# A helical minibinder against a histidine-containing phosphotransfer protein

A phenylalanine, set in a helix among aliphatic and acidic side chains, distinguishes the binding site on this histidine-containing phosphotransfer protein from Fagaceae. The binder is a 92-residue miniprotein that meets the site with its first two helices. All structures and binding effects described here come from computation, and none is an experimental observation.

Target sequence: MASSSLQQQIASMRQSLFDEGIIDRDRFIQLETMTNPDFVNIVIEAYFKDSPKAINDIENALEANPLNVTELDRCLHIFKDGNDCIGASKVITEINNIKFFCYDKDMERSKSRAALVTMQQEYIILKSKLEAYLALLRQAALAPVSMSNTNPPGQGSANGND

Starting binder sequence: SAKEEAKELVRQAQKALEIFKELLDEFDSTPPGDKKEAKDLIKIAAKAAKVIIRQARELFDNGLDDPELLEELEEAEELFKEYKKEEKKIMN

Co-folded model of the target and the binder:
Amino acid sequence: MASSSLQQQIASMRQSLFDEGIIDRDRFIQLETMTNPDFVNIVIEAYFKDSPKAINDIENALEANPLNVTELDRCLHIFKDGNDCIGASKVITEINNIKFFCYDKDMERSKSRAALVTMQQEYIILKSKLEAYLALLRQAALAPVSMSNTNPPGQGSANGND
Amino acid sequence: SAKEEAKELVRQAQKALEIFKELLDEFDSTPPGDKKEAKDLIKIAAKAAKVIIRQARELFDNGLDDPELLEELEEAEELFKEYKKEEKKIMN
Repeated sequence: MASSSLQQQIASMRQSLFDEGIIDRDRFIQLETMTNPDFVNIVIEAYFKDSPKAINDIENALEANPLNVTELDRCLHIFKDGNDCIGASKVITEINNIKFFCYDKDMERSKSRAALVTMQQEYIILKSKLEAYLALLRQAALAPVSMSNTNPPGQGSANGND
Repeated sequence: SAKEEAKELVRQAQKALEIFKELLDEFDSTPPGDKKEAKDLIKIAAKAAKVIIRQARELFDNGLDDPELLEELEEAEELFKEYKKEEKKIMN
């Protein structure tokens, strides 16, 4: 049982993922409430292992001259499938923007490139926040009794002042 | 190292395949109102297993030389292929 402060940090971080639209609430709850507690971690770790190559493939496809719309679409589909699995809503939005603008050919290619930059920024935010959340969960799992107390966060008076 | 990374990926692949199989085995006994969600979770588990196996395979394709780990990976690949056939029956 984790400390009250740690549990508050976990709850706050989780809620911010939903409130900021980084992760779709319903999909994430499906992953978290599986009988096997490892499932959500396995899915998220697979996503982070696959994403750098998937993003690079999109970038290379978008910079190809001439543009191969079929190849770009294939790369976008692959990355979107991974994001659908974890409900990464802001990343999905930008994947859809890239796809939309690439069908409006030469006049919209700069918009596709801008959407790619935004997608990469949203991925960085997602990775930072989701990894921080998972780190808090690991901390809670590793401290079953020693960190569980009723004192407010930052109460170290017995250790530091006495 | 590439060897320690491959060991972890193979371990994760085996666990993902375990979950994939559990979900497949539970599907027939899943209440009708829950079958849509069960299918979604099966697809997610299949995707995770596929990704992890591909990542592990790339390490061997890039020159990792560990016959025992390669055998474990090949076993995971065979199980995935078998479980995908089961998944297809459920999704049809």

Initially, binder helix 1 runs past target N36, D38, F39 and I42, while helix 2 extends from target Q30 and M34, across F39 and A46, to K49 and D50. Each step makes a change in the binder and compares it with the parent sequence, the best design up to that point.

## The hydrophobic centre

I19→W, in helix 1, is predicted to be harmful. The isoleucine rests against target N36 and F39, whereas the tryptophan touches M34 instead. The binder shifts, and although helix 2 gains salt bridges, binder Q12 loses its hydrogen bond to target E45 and binder K15 leaves D38 and I42. The indole ring is probably too bulky for this space.

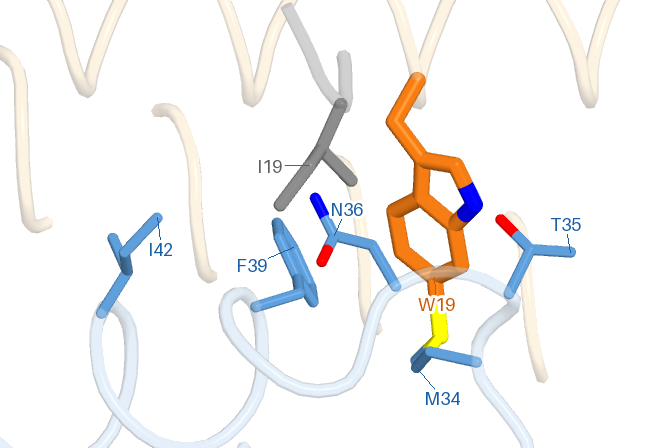
I19→W near target M34, N36 and F39, with the old side chain in gray, the new one in orange and target residues in blue. These views use one predicted model apiece and draw its polar contacts as dashes; some don't hold up in repeat predictions, and the text doesn't count them.

A48→E, in helix 2, is predicted to be severely damaging. The alanine lies against target V43, and with glutamate the complex can no longer be modelled with confidence. A likely cause is that a larger, charged side chain has neither room nor water at this close hydrophobic contact.

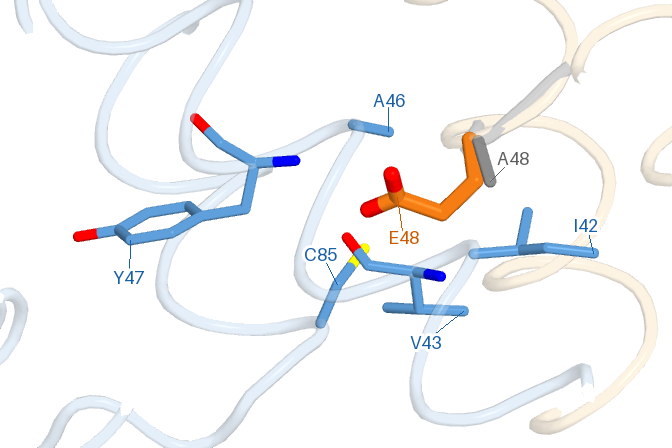
A48→E, with the variant superimposed on the earlier design's pose, near target I42, V43 and A46.

I44→Y is predicted to be very harmful. This helix 2 isoleucine nestles among target R27, L31, F39, V43 and C85. Tyrosine hydrogen-bonds to R27 and touches D84, but gives up the hydrophobic partners. The binder moves, breaking the salt bridge from its K15 to target D38, and new salt bridges on helix 2 apparently cannot compensate. The starting design remains the parent sequence.

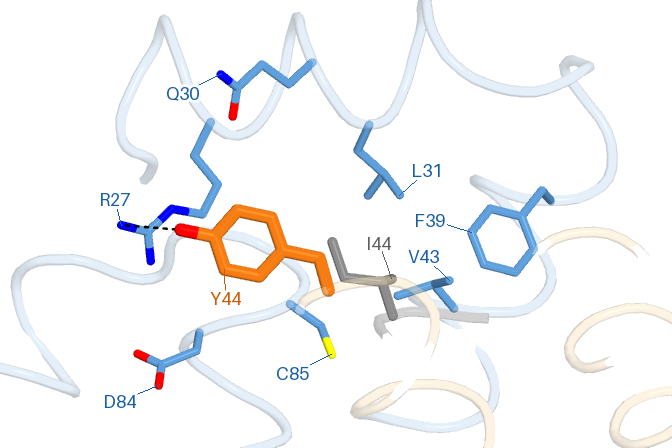
I44→Y among target R27, L31, F39, V43, D84 and C85.

## The charged borders

Q55→M, further along helix 2, is predicted to be advantageous. Glutamine touches only target K49, while methionine spreads over A46, K49 and D50. Its flexible, nonpolar chain plausibly suits the alanine and the hydrocarbon portions of the charged residues. Binder K47 also gains a salt bridge to target D84, and binder I44 trades L31 and F39 for M34. M55 enters the parent sequence.

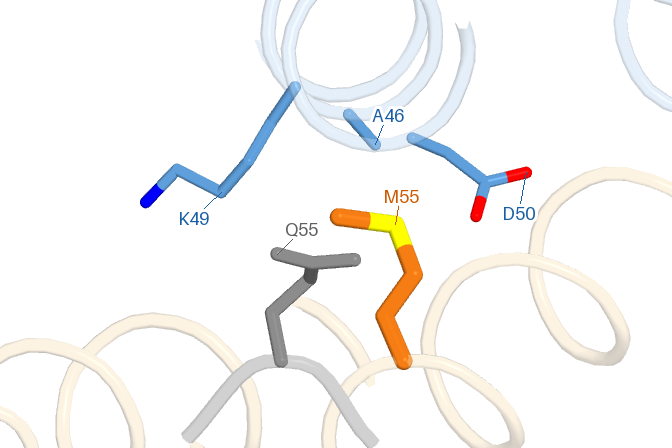
Q55→M beside target A46, K49 and D50.

Near the start of helix 1, E5→K is predicted to be damaging. The glutamate forms a salt bridge with target K49, but lysine finds no lasting partner, and the bridge from binder E58 to target K53 also disappears. Reversing the charge presumably turns attraction to this basic patch into repulsion, and E5 stays.

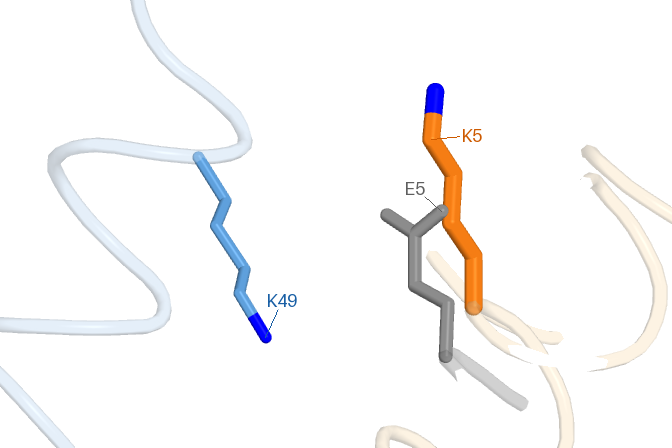
E5→K near target K49.

K15→P is predicted to be highly damaging. The lysine pairs with target D38 and leans on I42, using both its charge and its hydrocarbon stem. Proline merely grazes target N36, and binder E58 again loses target K53. Since proline also lacks a backbone hydrogen-bond donor, distortion of helix 1 may add to the cost. The change is discarded.

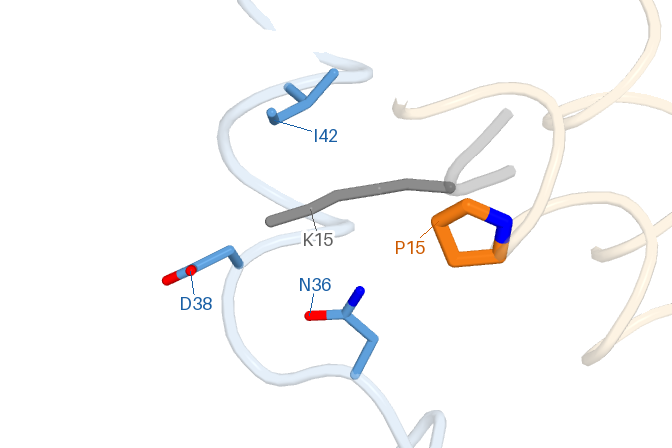
K15→P near target N36, D38 and I42.

R54→V, in helix 2, is predicted to be harmful. Arginine forms a salt bridge with target D50 and touches I78, while valine makes no sustained contact. Some hydrophobic contacts return elsewhere, but the bridge from binder K50 to target D81 is lost. Length and positive charge both seem useful here, and R54 is retained.

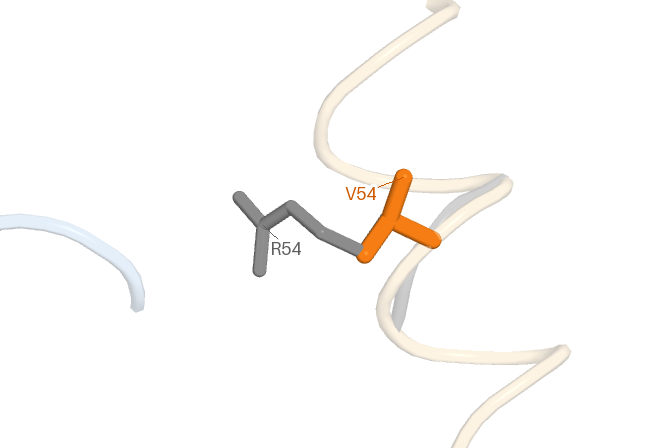
R54→V, with the old binder superimposed on the new pose and no target residue near enough to be drawn.

## Helix 2 and its neighbours

V51→M is predicted to be helpful. Valine touches target D81, whereas methionine reaches A46 and Y47. The gain comes despite the loss of salt bridges from binder K50 to target D81 and from binder E58 to target K53, suggesting that a larger nonpolar side chain fills this space better. M51 joins M55 in the parent sequence.

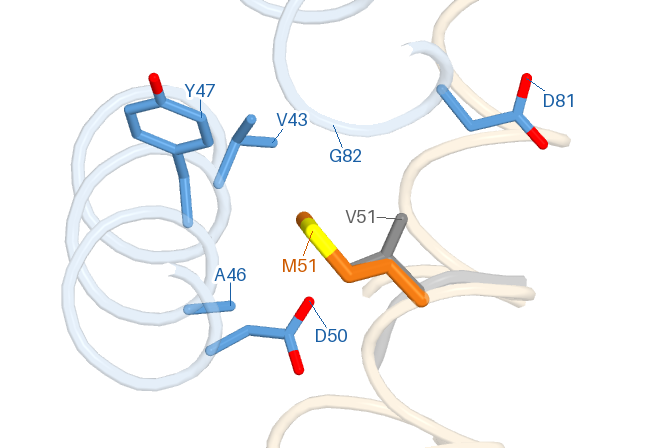
V51→M among target A46, Y47, D50 and D81.

D40→E is predicted to be tolerated, with no clear gain. The aspartate only brushes target Q30. The longer glutamate forms a salt bridge with R27, and binder E22 gains a hydrogen bond to target T35. Water may compete with these interactions, leaving little net benefit, and D40 stays.

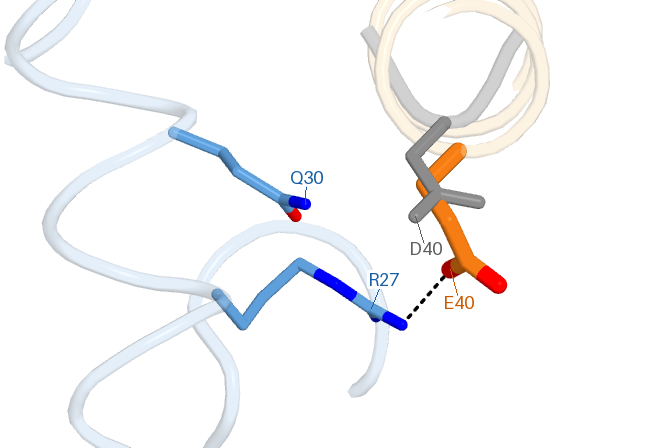
D40→E near target R27 and Q30.

K47→A is predicted to be very damaging. The lysine lies along target D81 and forms a salt bridge with D84, while alanine makes only glancing contact with C85. With no other contacts evidently altered, the result points to a need for a long, positive side chain at this acidic patch. K47 is kept.

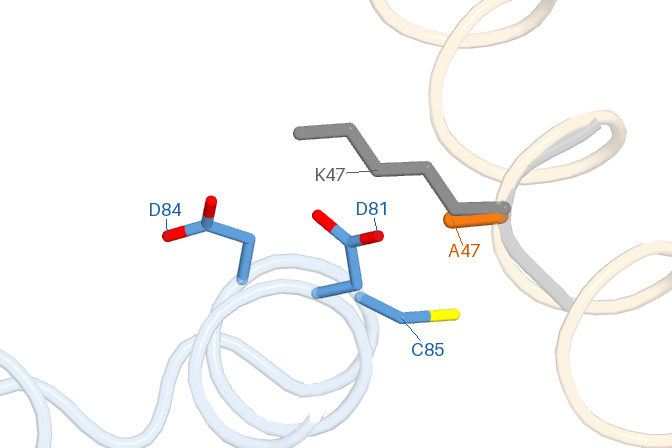
K47→A beside target D81, D84 and C85.

Opposite the target's phenylalanine, A16→V in helix 1 is predicted to be advantageous. Alanine scarcely reaches F39, but valine sits against the ring. Binder I44 also regains F39, and binder E58 recovers its bridge to target K53. The added methyl groups probably close a small gap without crowding the interface. The parent sequence now carries A16→V + V51→M + Q55→M.

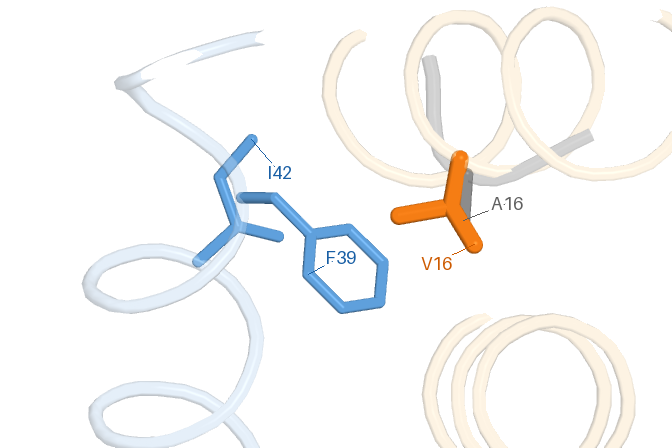
A16→V beside target F39 and I42.

## The M34 loop and the length of helix 2

D40→S is predicted to be harmless. Serine turns the aspartate's faint contact with target Q30 into a hydrogen bond, and binder Q12 bonds to target E45, yet the design is no better. As with glutamate, a new polar contact from this position seems to count for little, and the change is not adopted.

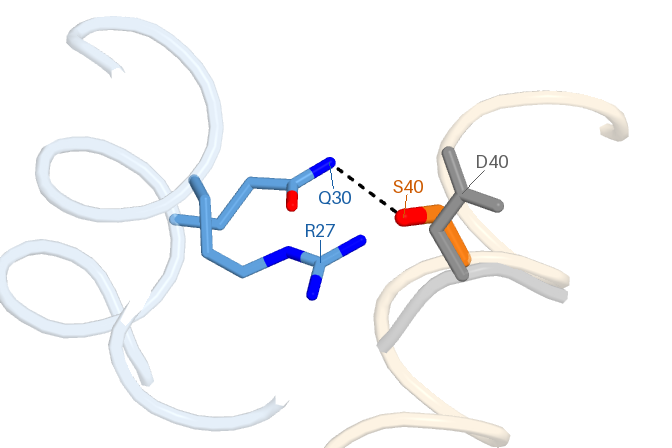
D40→S near target R27 and Q30.

Next door, L41→M is predicted to be neutral. Both side chains touch target Q30 and M34, so a hydrophobic residue of similar size appears to do the same job. A hydrogen bond from binder E22 to target T35 brings no evident benefit, and L41 remains.

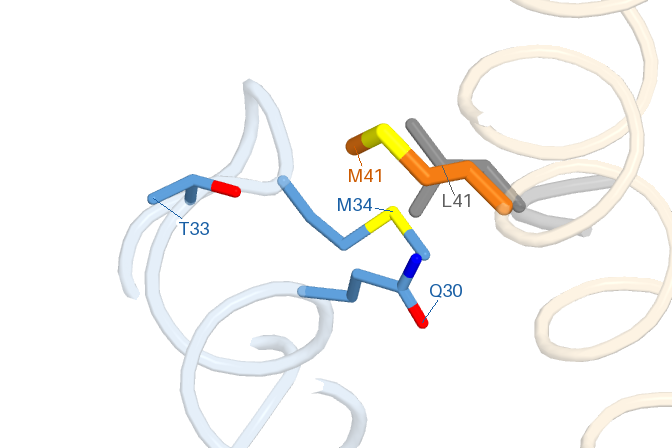
L41→M against target Q30, T33 and M34.

L23→Y, in helix 1, is predicted to be tolerated, without improving on the parent sequence. Tyrosine preserves the leucine's contact with target M34 and hydrogen-bonds to the backbone of T35, while binder E22 also bonds to T35. This loop apparently leaves room for a ring but offers little reward for it, and the leucine is kept.

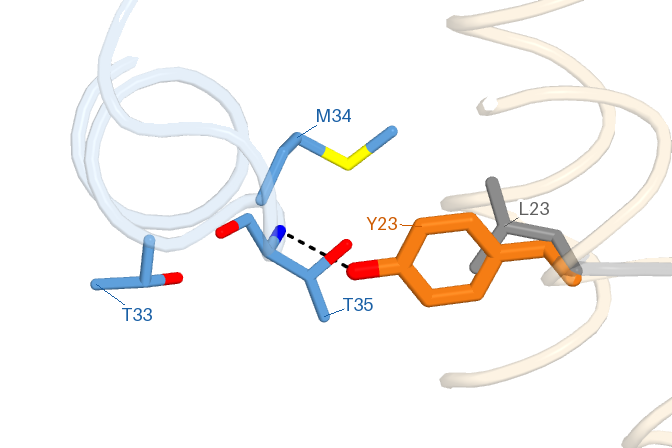
L23→Y beside target T33, M34 and T35.

M51→I is predicted to be harmless, though no advance. Methionine touches target A46, Y47 and D50, whereas isoleucine touches D50 and D81. Binder I44 gains target C85, and binder E58 no longer sits close to the like-charged D50. The earlier gain over valine may therefore reflect nonpolar bulk more than any particular contact. M51 stays.

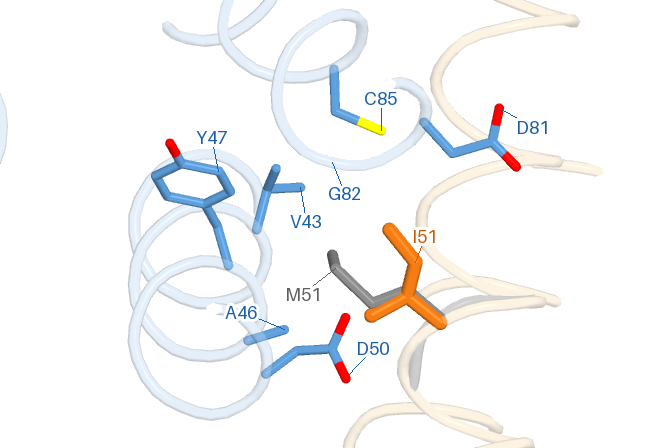
M51→I among target A46, Y47, D50 and D81.

E22→K, in helix 1, is predicted to be neutral. The glutamate hardly meets target T35, and lysine has no persistent partner. Charge seems unimportant this far out, and the parent sequence is unchanged.

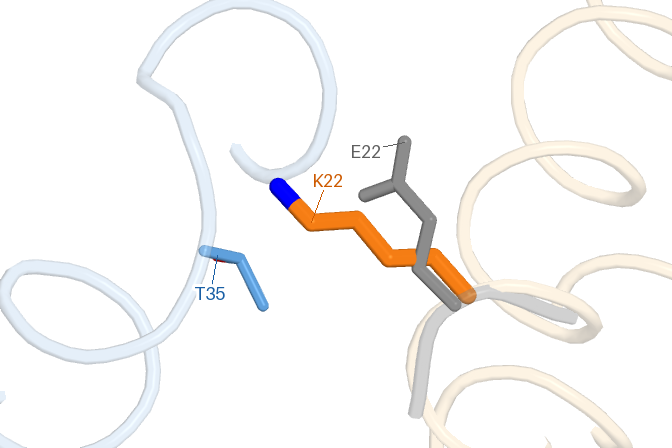
E22→K near target T35.

E22→T is also predicted to be tolerated, and is not carried forward. Threonine gives up the marginal contact with target T35 and forms no stable replacement, consistent with a position that mainly faces solvent.

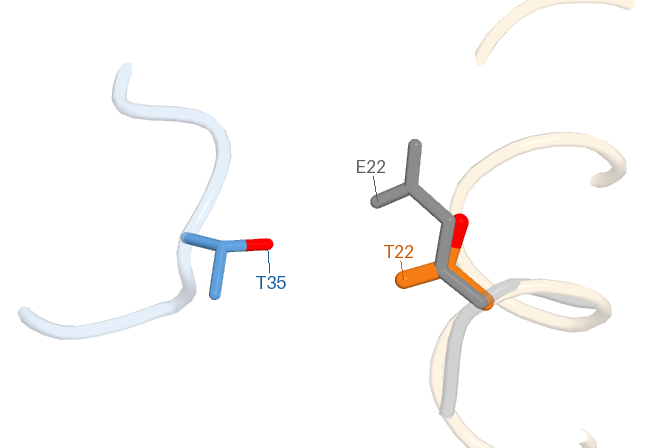
E22→T near target T35.

## The assembled interface

The best design carries A16→V + V51→M + Q55→M. It is predicted to be far better than the starting design, and its interface is modelled with confidence.

Final binder sequence: SAKEEAKELVRQAQKVLEIFKELLDEFDSTPPGDKKEAKDLIKIAAKAAKMIIRMARELFDNGLDDPELLEELEEAEELFKEYKKEEKKIMN

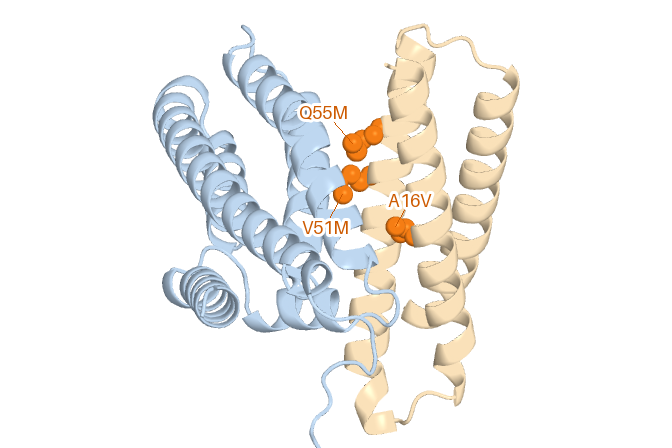
The whole final complex, with the target in pale blue, the binder in pale orange and side chains that differ from the start as orange spheres.

The predictions favor a closely fitted hydrophobic centre, in which binder V16, I19, I44 and A48 surround target F39. Modest aliphatic side chains suit this region: valine improves on alanine at 16, but tryptophan at 19, tyrosine at 44 and glutamate at 48 are to be avoided. Toward target A46 and D50, the preference is for larger nonpolar residues, methionine or isoleucine at 51 and methionine at 55.

Around this centre, the predictions favor complementary charges. Long, positive side chains belong at binder 15, facing target D38, at 47, facing D81 and D84, and at 54, facing D50. Binder 5 is better acidic than basic near target K49. Shortening these basic residues, particularly with a proline inside helix 1, is predicted to be costly. Binder positions 22, 23, 40 and 41 accept the alternatives tested, but extra hydrogen bonds or salt bridges along that edge bring no clear predicted gain.